# Side-chain preferences of a nanobody designed against a ferritin/Dps domain protein

The target is a ferritin/Dps domain-containing protein from an unclassified member of Candidatus Gracilibacteria, and the sequence used may represent only one domain. The site is a largely helical surface, rich in acidic side chains, together with adjoining loops. The binder is a 112-residue nanobody. All structures and binding outcomes described here come from computation rather than measurement.

Target sequence: MQTLNRLNHIIADMTVLAQKTRLCHWNVEGPGFLDYHEFFGELYDFFSDEVDEFAERIRALNAYPVATYAKMLEISHFKEEETIPSSKMVAVLLEDIETMANEIRSWIPDEDDAITQDMYIGLVTTLDKKVWMLRAMTKPGVQ

Starting nanobody: EVQLVESGGGLVQAGGSLRLSCVASGITVDESSLAWYRQPPGNERDWVATIGLRHIIYADSVKGRFTVSRDNAKNTLYLQMNSLEPEDTATYYCWDILKDIWGQGTLVTVSS

In silico complex, binder last:
């Protein structure tokens, strides 16, 4: 019960973040364009792949995952963005990904299903790495 | 230079309420993504809540009992804590998510 609700929450959040990241991939401009374009492309592919992994976990638990965008938007903590200025893209994604990582991390100690707990740990490990990369992008850089 | 200074901690009876403050300088709280964390004695820091530019999200353990808010005139972030339990005993920190800047913390002790 709680496990299934948490898995659907992850699916919903990552679906919203996949589209938000795809928007960044499409629209980024300015210095460093090729690096940002490629990074955002890889990031939205990551979210899309993870949605599939978590939905299949729900199926393996003999349940059906949330399947409509309307329901995912109702579940998710994250709001859709119609536009994000290039100067804000990294900050917006960093805030959302860090927050999602923190929420999932808070579930690890009390998840009774060991396989699902391992999936949370794996996802948080990867999300923490993405947060590090995004935060590094906010720094002045090497001269 | 960015600084965050927490205050308002103290001793409170179980079931009571307390409001913590985080006064910011070098940033503006209404344009910053901020969070509250807590560190129970002898344990690691736990996430409590994020107050971002577009959403506010709470950890399950505090949802319905804690509320975050901003006071732009005082450049201050608040954590209103109601229905306090002994398990809420911790040092509470505010954090600037993007700049990775922490305050020094304020101690809250909830007695049974």
């Amino acid at each position: 019960m709680q496990t299934l609700n948490r898995l659907n929450h992850i699916i919903a959040d990552m679906t919203v973040l996949a589209q938000k990241t795809r928007l960044c991939h499409w629209n980024v401009e300015g210095p460093g364009f090729l690096d940002y374009h490629e990074f955002f492309g890889e990031l939205y592919d990551f979210f899309s792949d993870e949605v599939d992994e978590f939905a299949e976990r729900i199926r393996a638990l003999n349940a059906y995952p949330v399947a409509t965008y309307a329901k995912m938007l109702e579940i998710s903590h994250f709001k859709e963005e119609e536009t994000i200025p290039s100067s804000k893209m990294v900050a917006v994604l960093l805030e959302d990904i860090e927050t999602m990582a923190n929420e999932i991390r808070s579930w690890i100690p009390d998840e009774d299903d060991a396989i699902t707990q391992d999936m949370y740990i794996g996802l948080v490990t990867t999300l923490d790495k993405k947060v590090w990369m995004l935060r590094a992008m906010t720094k002045p850089g090497v001269q | 230079e960015v600084q965050l200074v927490e205050s308002g901690g103290g001793l409170v009876q179980a079931g009571g309420s307390l409001r913590l403050s985080c006064v910011a300088s070098g940033i503006t709280v209404d344009e910053s993504s901020l969070a509250w964390y807590r560190q129970p004695p002898g344990n690691e820091r736990d996430w409590v809540a994020t107050i971002g530019l577009r959403h506010i999200i709470y950890a399950d353990s505090v949802k319905g009992r804690f509320t975050v808010s901003r006071d732009n005139a005082k450049n201050t972030l608040y954590l209103q804590m109601n229905s306090l339990e002994p398990e809420d005993t911790a040092t509470y920190y505010c954090w600037d998510i993007l700049k990775d800047i922490w305050g020094q913390g304020t101690l809250v002790t909830v007695s049974s």

Residues are numbered sequentially along each chain, not by an antibody scheme. Each design carries one binder mutation and is compared with its parent, the best design up to that point.

## 1. Ser33Gly

Ser33, in CDR1, lies against target Glu95 and hydrogen-bonds to it. With glycine here, predicted affinity decreases, and the parent is kept. The variant cannot be placed reliably on the target, so the lost hydroxyl is only a tentative explanation.

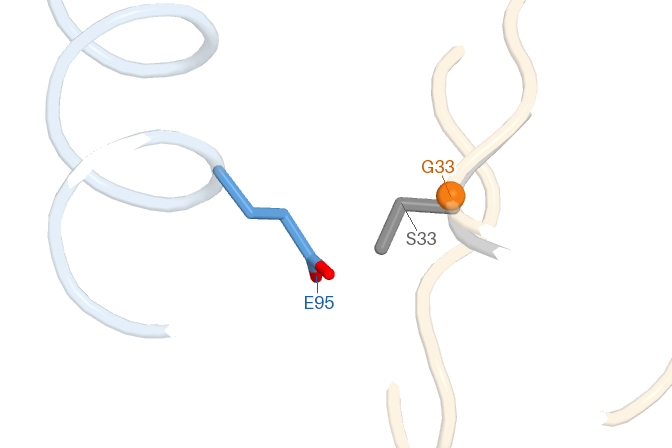
Ser33Gly, laid onto the parent's pose, beside target Glu95, with the old side chain gray, the new residue orange and the target blue. In every panel, a dashed line is a polar contact in that particular model; a bond that most other predictions lack is treated as absent in the text.

## 2. Ile57Val

In CDR2, Ile57 contacts target His77, Phe78 and Thr99. Shortening it is predicted to be beneficial, and Val57 is carried forward. Valine keeps His77 and Thr99 but no longer reaches Phe78. A smaller nonpolar group may fit more easily, although the contacts do not explain the gain.

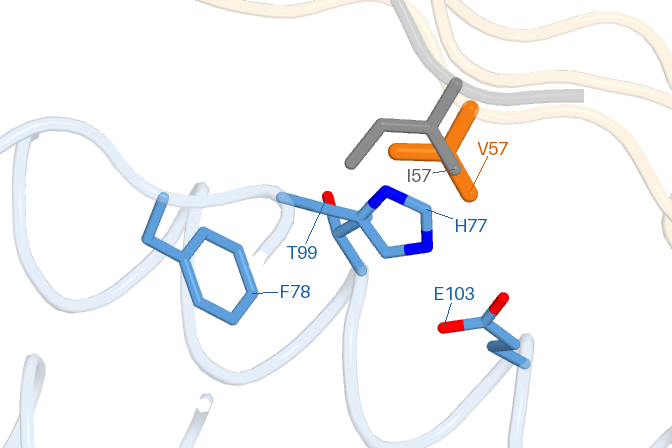
Ile57Val with target His77, Phe78, Thr99 and Glu103.

## 3. Ser33Met

Methionine replaces the serine that hydrogen-bonds to target Glu95. The predicted effect is strongly negative, so Ser33 stays. No dependable binding mode emerges. Like glycine, methionine lacks the hydroxyl, and its length may also crowd the target helix.

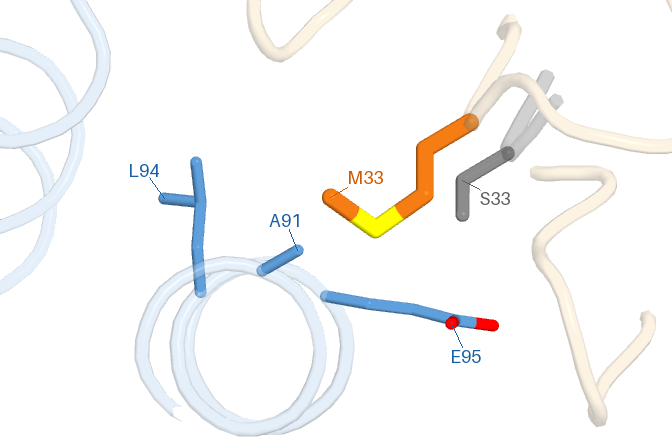
Ser33Met with target Ala91, Leu94 and Glu95.

## 4. Leu98Glu

Binder Leu98, in CDR3, rests against target Ala91 and Leu94. Predicted affinity is higher with glutamate, and this design becomes the parent. The new side chain keeps Leu94 and exchanges Ala91 for Thr138. The more polar neighbor may suit it, though no salt bridge accounts for the gain.

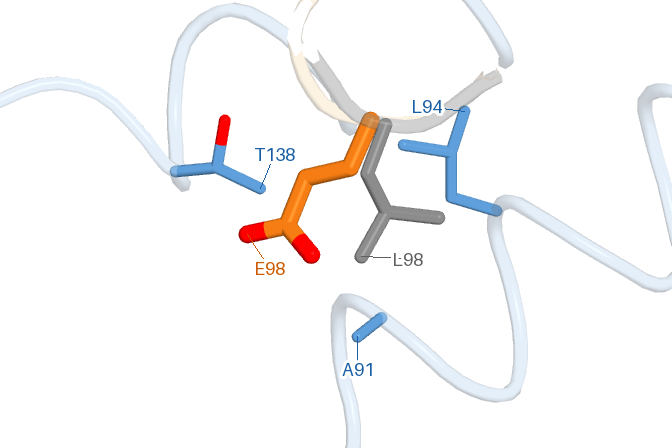
Leu98Glu with target Ala91, Leu94 and Thr138.

## 5. His55Tyr

His55, in CDR2, touches target Phe78 and hydrogen-bonds to target Asp96. Tyrosine is predicted to be deleterious and is not adopted. The nanobody takes a different pose, with Tyr55 against target His77, Thr99 and Glu103. The loss may therefore reflect the whole rearrangement rather than the ring alone.

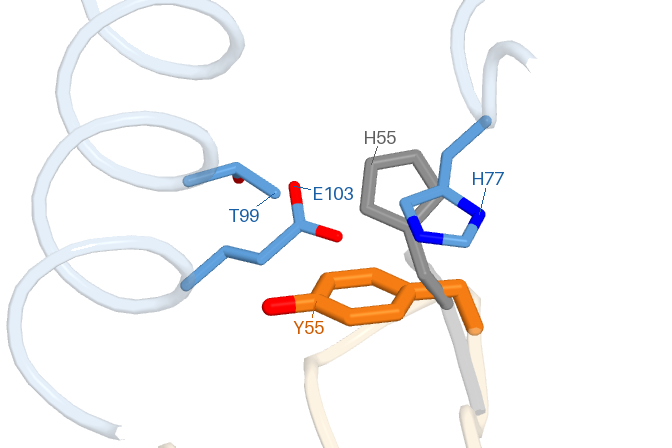
His55Tyr with target His77, Thr99 and Glu103, the parent being laid onto the new pose.

## 6. Val57Thr

Binder Val57 sits against target His77 and Thr99, and threonine swaps one of its methyl groups for a hydroxyl. Predicted affinity decreases sharply, so valine remains. Thr57 touches only His77. Framework Trp47 picks up target Thr99, while binder Asp60 loses a salt bridge to target Arg6. As the two side chains are similar in shape, the position probably needs nonpolar character.

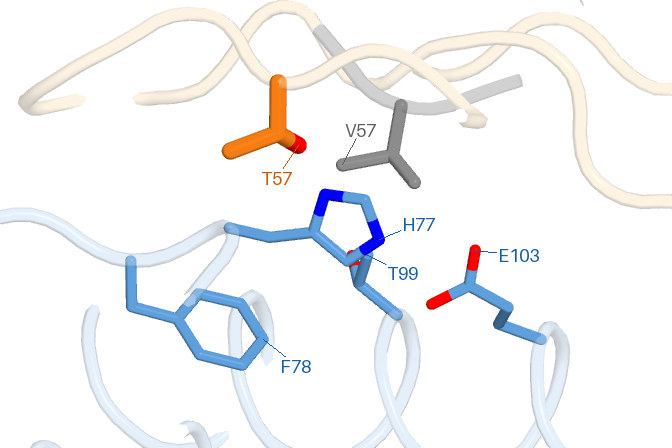
Val57Thr with target His77, Phe78, Thr99 and Glu103.

## 7. Asp100Gly

Asp100, in CDR3, leans on target Arg135. Removing its side chain has a positive predicted effect, and Gly100 enters the parent. Glycine only grazes Arg135, but its neighbors shift. Binder Trp95 trades packing against target Glu98 for a hydrogen bond to it, and binder Ile97 gains target Leu94 and Glu95. Binder Glu98 leaves Leu94, and the bridge from binder Asp60 to target Arg6 is lost. Glycine may let the loop settle more closely, and shedding a negative charge may help on this acidic surface.

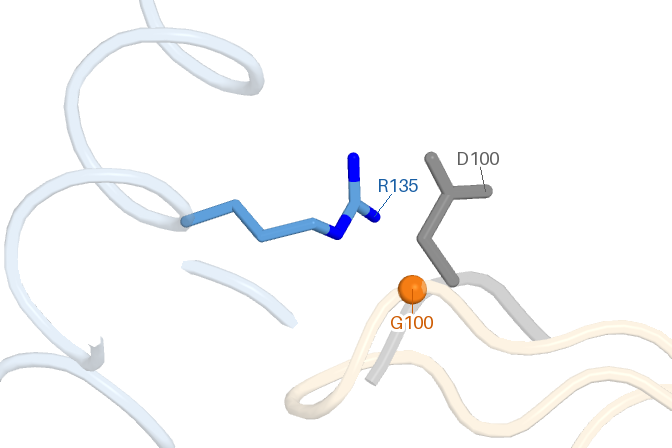
Asp100Gly with target Arg135.

## 8. Ile97His

Ile97, in CDR3, now contacts target Leu94, Glu95 and Glu98, and makes a backbone hydrogen bond to target Arg135. With histidine, predicted affinity is much lower, and the parent stands. His97 keeps the backbone bond and hydrogen-bonds to target Glu98, but loses Leu94 and Glu95. The new polar contact apparently cannot replace the fit of a branched aliphatic side chain.

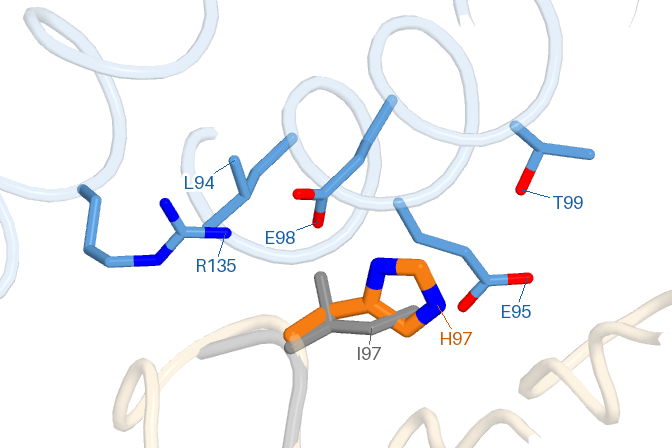
Ile97His with target Leu94, Glu95, Glu98, Thr99 and Arg135.

## 9. His55Tyr

This mutation recurs in a parent containing Gly100, where His55 still contacts target Phe78 and Asp96. Predicted affinity increases, and Tyr55 is retained. Tyrosine lies against target Phe78, Glu95 and Thr99 and hydrogen-bonds to Glu95 and Asp96. Binder Arg54 also gains contact with target Lys79 and a hydrogen bond to the target Glu80 backbone. This parent differs from that of design 5 only at position 100, suggesting that CDR3 influences whether tyrosine can settle here.

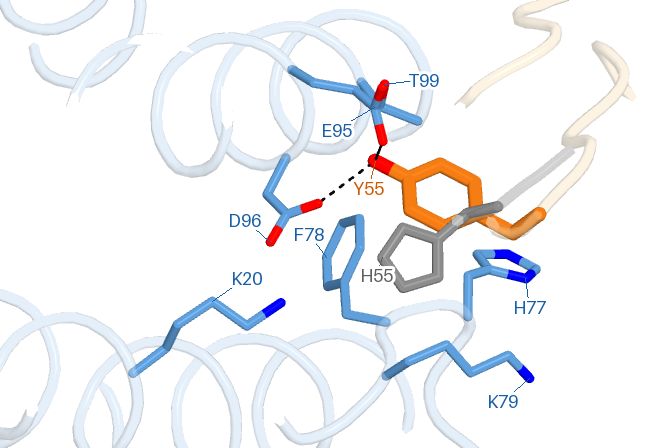
His55Tyr with target Lys20, His77, Phe78, Lys79, Glu95, Asp96 and Thr99.

## 10. Tyr55Phe

Phenylalanine removes the hydroxyl from binder Tyr55, which bonds to target Glu95 and Asp96. The predicted effect is negative, and tyrosine stays. The ring keeps its packing, but the hydrogen bonds disappear and binder Ile97 loses target Glu95. Although binder Asp60 regains target Arg6, this does not compensate, so the hydroxyl probably contributes in its own right.

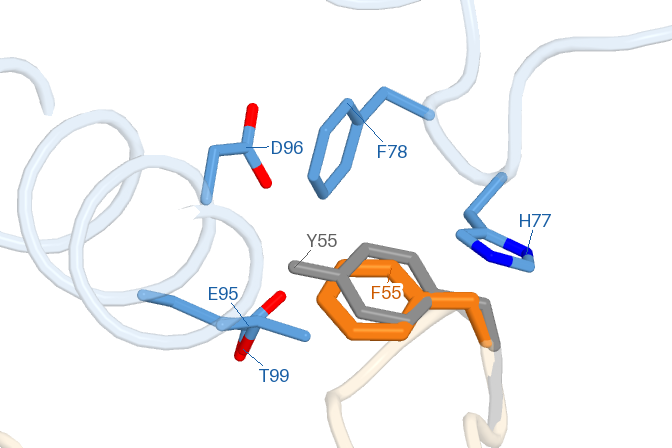
Tyr55Phe with target His77, Phe78, Glu95, Asp96 and Thr99.

## 11. Ile97Trp

Tryptophan replaces the binder isoleucine lying across target Leu94, Glu95 and Glu98. It is predicted to be strongly deleterious and is discarded. Trp97 keeps Leu94, Glu98 and the backbone bond to target Arg135, but loses Glu95. Binder Trp95 loses its hydrogen bond to target Glu98 and its contact with Arg135, and binder Glu98 leaves target Thr138. The indole probably displaces CDR3. Together with histidine, it suggests that rings fit this position poorly.

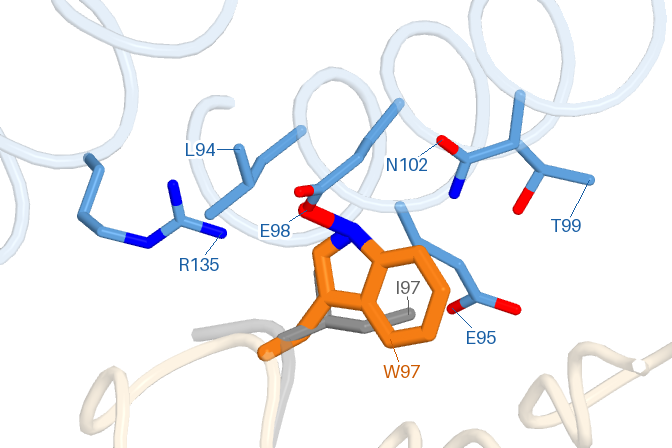
Ile97Trp with target Leu94, Glu95, Glu98, Thr99, Asn102 and Arg135.

## 12. Ser33Gly

Binder Ser33, still hydrogen-bonded to target Glu95, is again changed to glycine. This time the mutation is predicted to be neutral, and the parent is unchanged. Gly33 scarcely reaches Glu95, while binder Arg54, Tyr55 and Asp60 add contacts with target Glu81, Asp96 and Arg6, respectively. Interactions acquired since design 1, perhaps Tyr55's bond to Glu95, may make the serine dispensable.

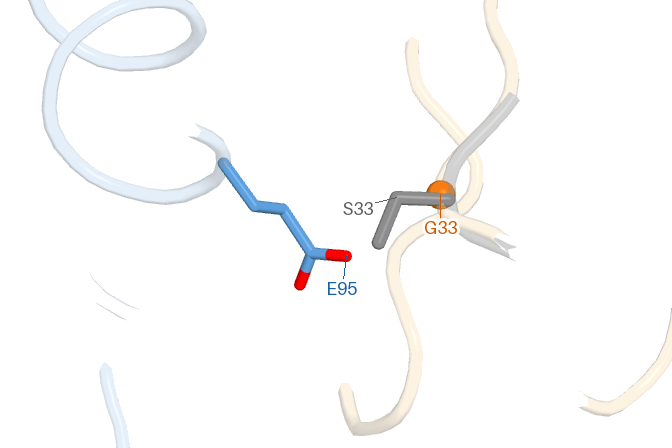
Ser33Gly with target Glu95.

## 13. Gly52Asn

Gly52, in CDR2, makes only marginal contact with target Glu95. Asparagine leaves predicted affinity far lower, so glycine is kept. Asn52 gains no real contact, and binder Leu53 loses its backbone hydrogen bond to Glu95. Binder Arg54 leaves target Lys79 and Glu80 and forms salt bridges with Glu95 and Asp96, close to the like charge of target Lys20. The loop's shape likely depends on glycine's small size or backbone freedom.

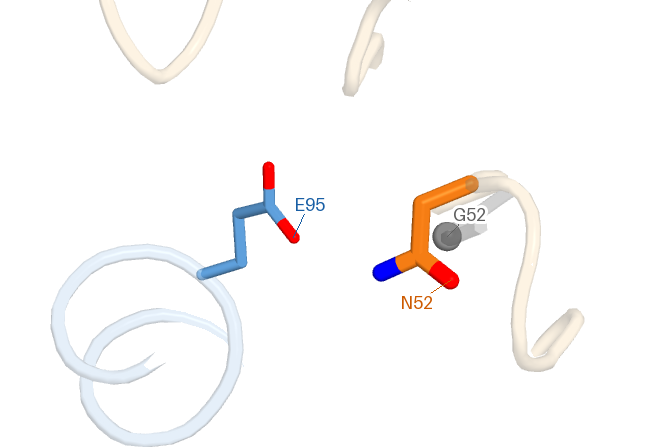
Gly52Asn with target Glu95.

## 14. Arg54Gln

Arg54, in CDR2, touches target Lys79, bonds to the Glu80 backbone and forms a salt bridge with Glu81. Predicted affinity is essentially unchanged with glutamine, and arginine remains. Gln54 keeps Lys79 and hydrogen-bonds to Glu81, while binder Asp60 regains target Arg6. A neutral hydrogen-bond donor appears sufficient here.

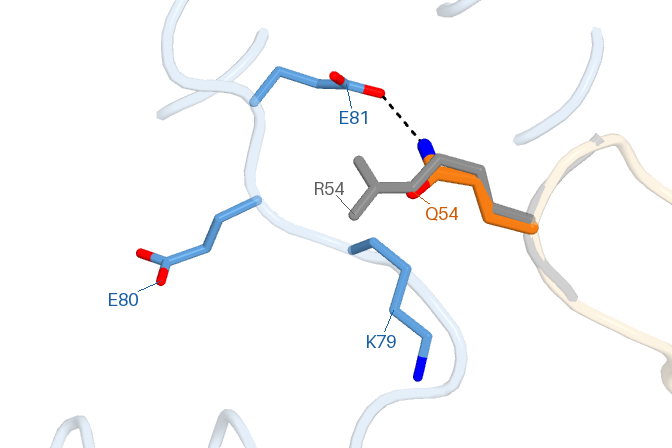
Arg54Gln with target Lys79, Glu80 and Glu81.

## 15. Leu53Met

Leu53, in CDR2, engages target Glu95 through a backbone hydrogen bond. The predicted effect of methionine is negligible, and leucine stays. Met53 makes the same bond, which suggests that the main chain matters more here than the side chain.

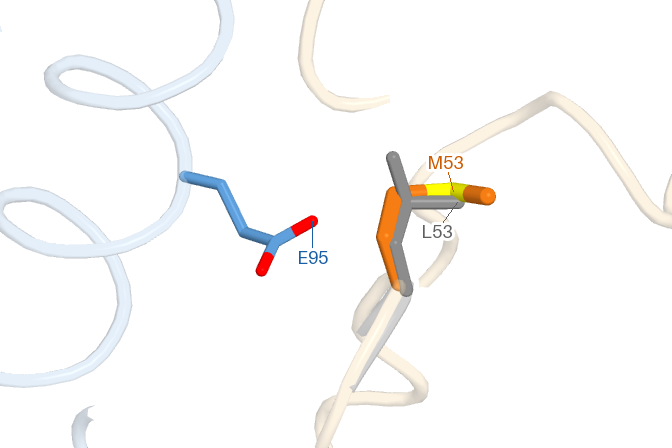
Leu53Met with target Glu95.

## The best design and what the target favors

The best design is design 9, which combines Ile57Val, Leu98Glu, Asp100Gly and His55Tyr. Its predicted affinity is far higher than that of the starting nanobody, and its interface is modelled with confidence.

Final nanobody: EVQLVESGGGLVQAGGSLRLSCVASGITVDESSLAWYRQPPGNERDWVATIGLRYIVYADSVKGRFTVSRDNAKNTLYLQMNSLEPEDTATYYCWDIEKGIWGQGTLVTVSS

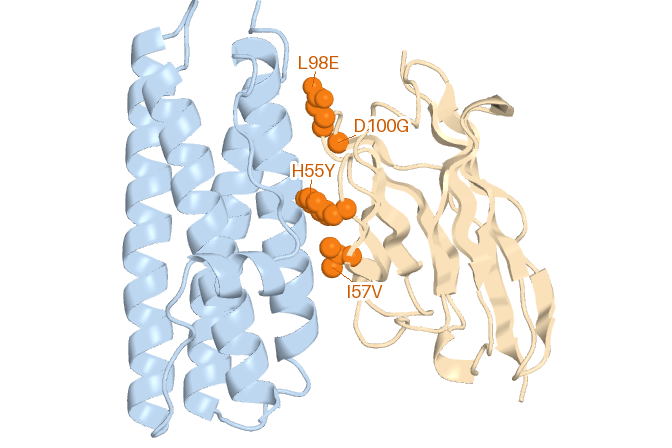
The final complex, with the target pale blue, the binder pale orange and the side chains that differ from the start as orange spheres.

The modelled interface centers on target Glu95, which binder Ser33, Leu53, Tyr55 and Ile97 all contact. CDR2 extends to the target loop from His77 to Glu81, and CDR3 reaches target Arg135, Thr138 and Lys139. Framework Tyr37 and Trp47 meet target Asn102 but were not varied.

In the binder, the predictions favor a small nonpolar residue at 57, a branched aliphatic one at 97, glutamate over leucine at 98, and glycine at 52 and 100. With Gly100 present, they favor tyrosine at 55, where its ring packs and its hydroxyl can bond to the target's carboxylates. Position 33 appears to need a small residue, with serine the safer choice, while 53 tolerates methionine and 54 glutamine. The predictions argue against bulk at 33, a side chain such as asparagine at 52, loss of the hydroxyl at 55, a polar group at 57 and aromatic rings at 97.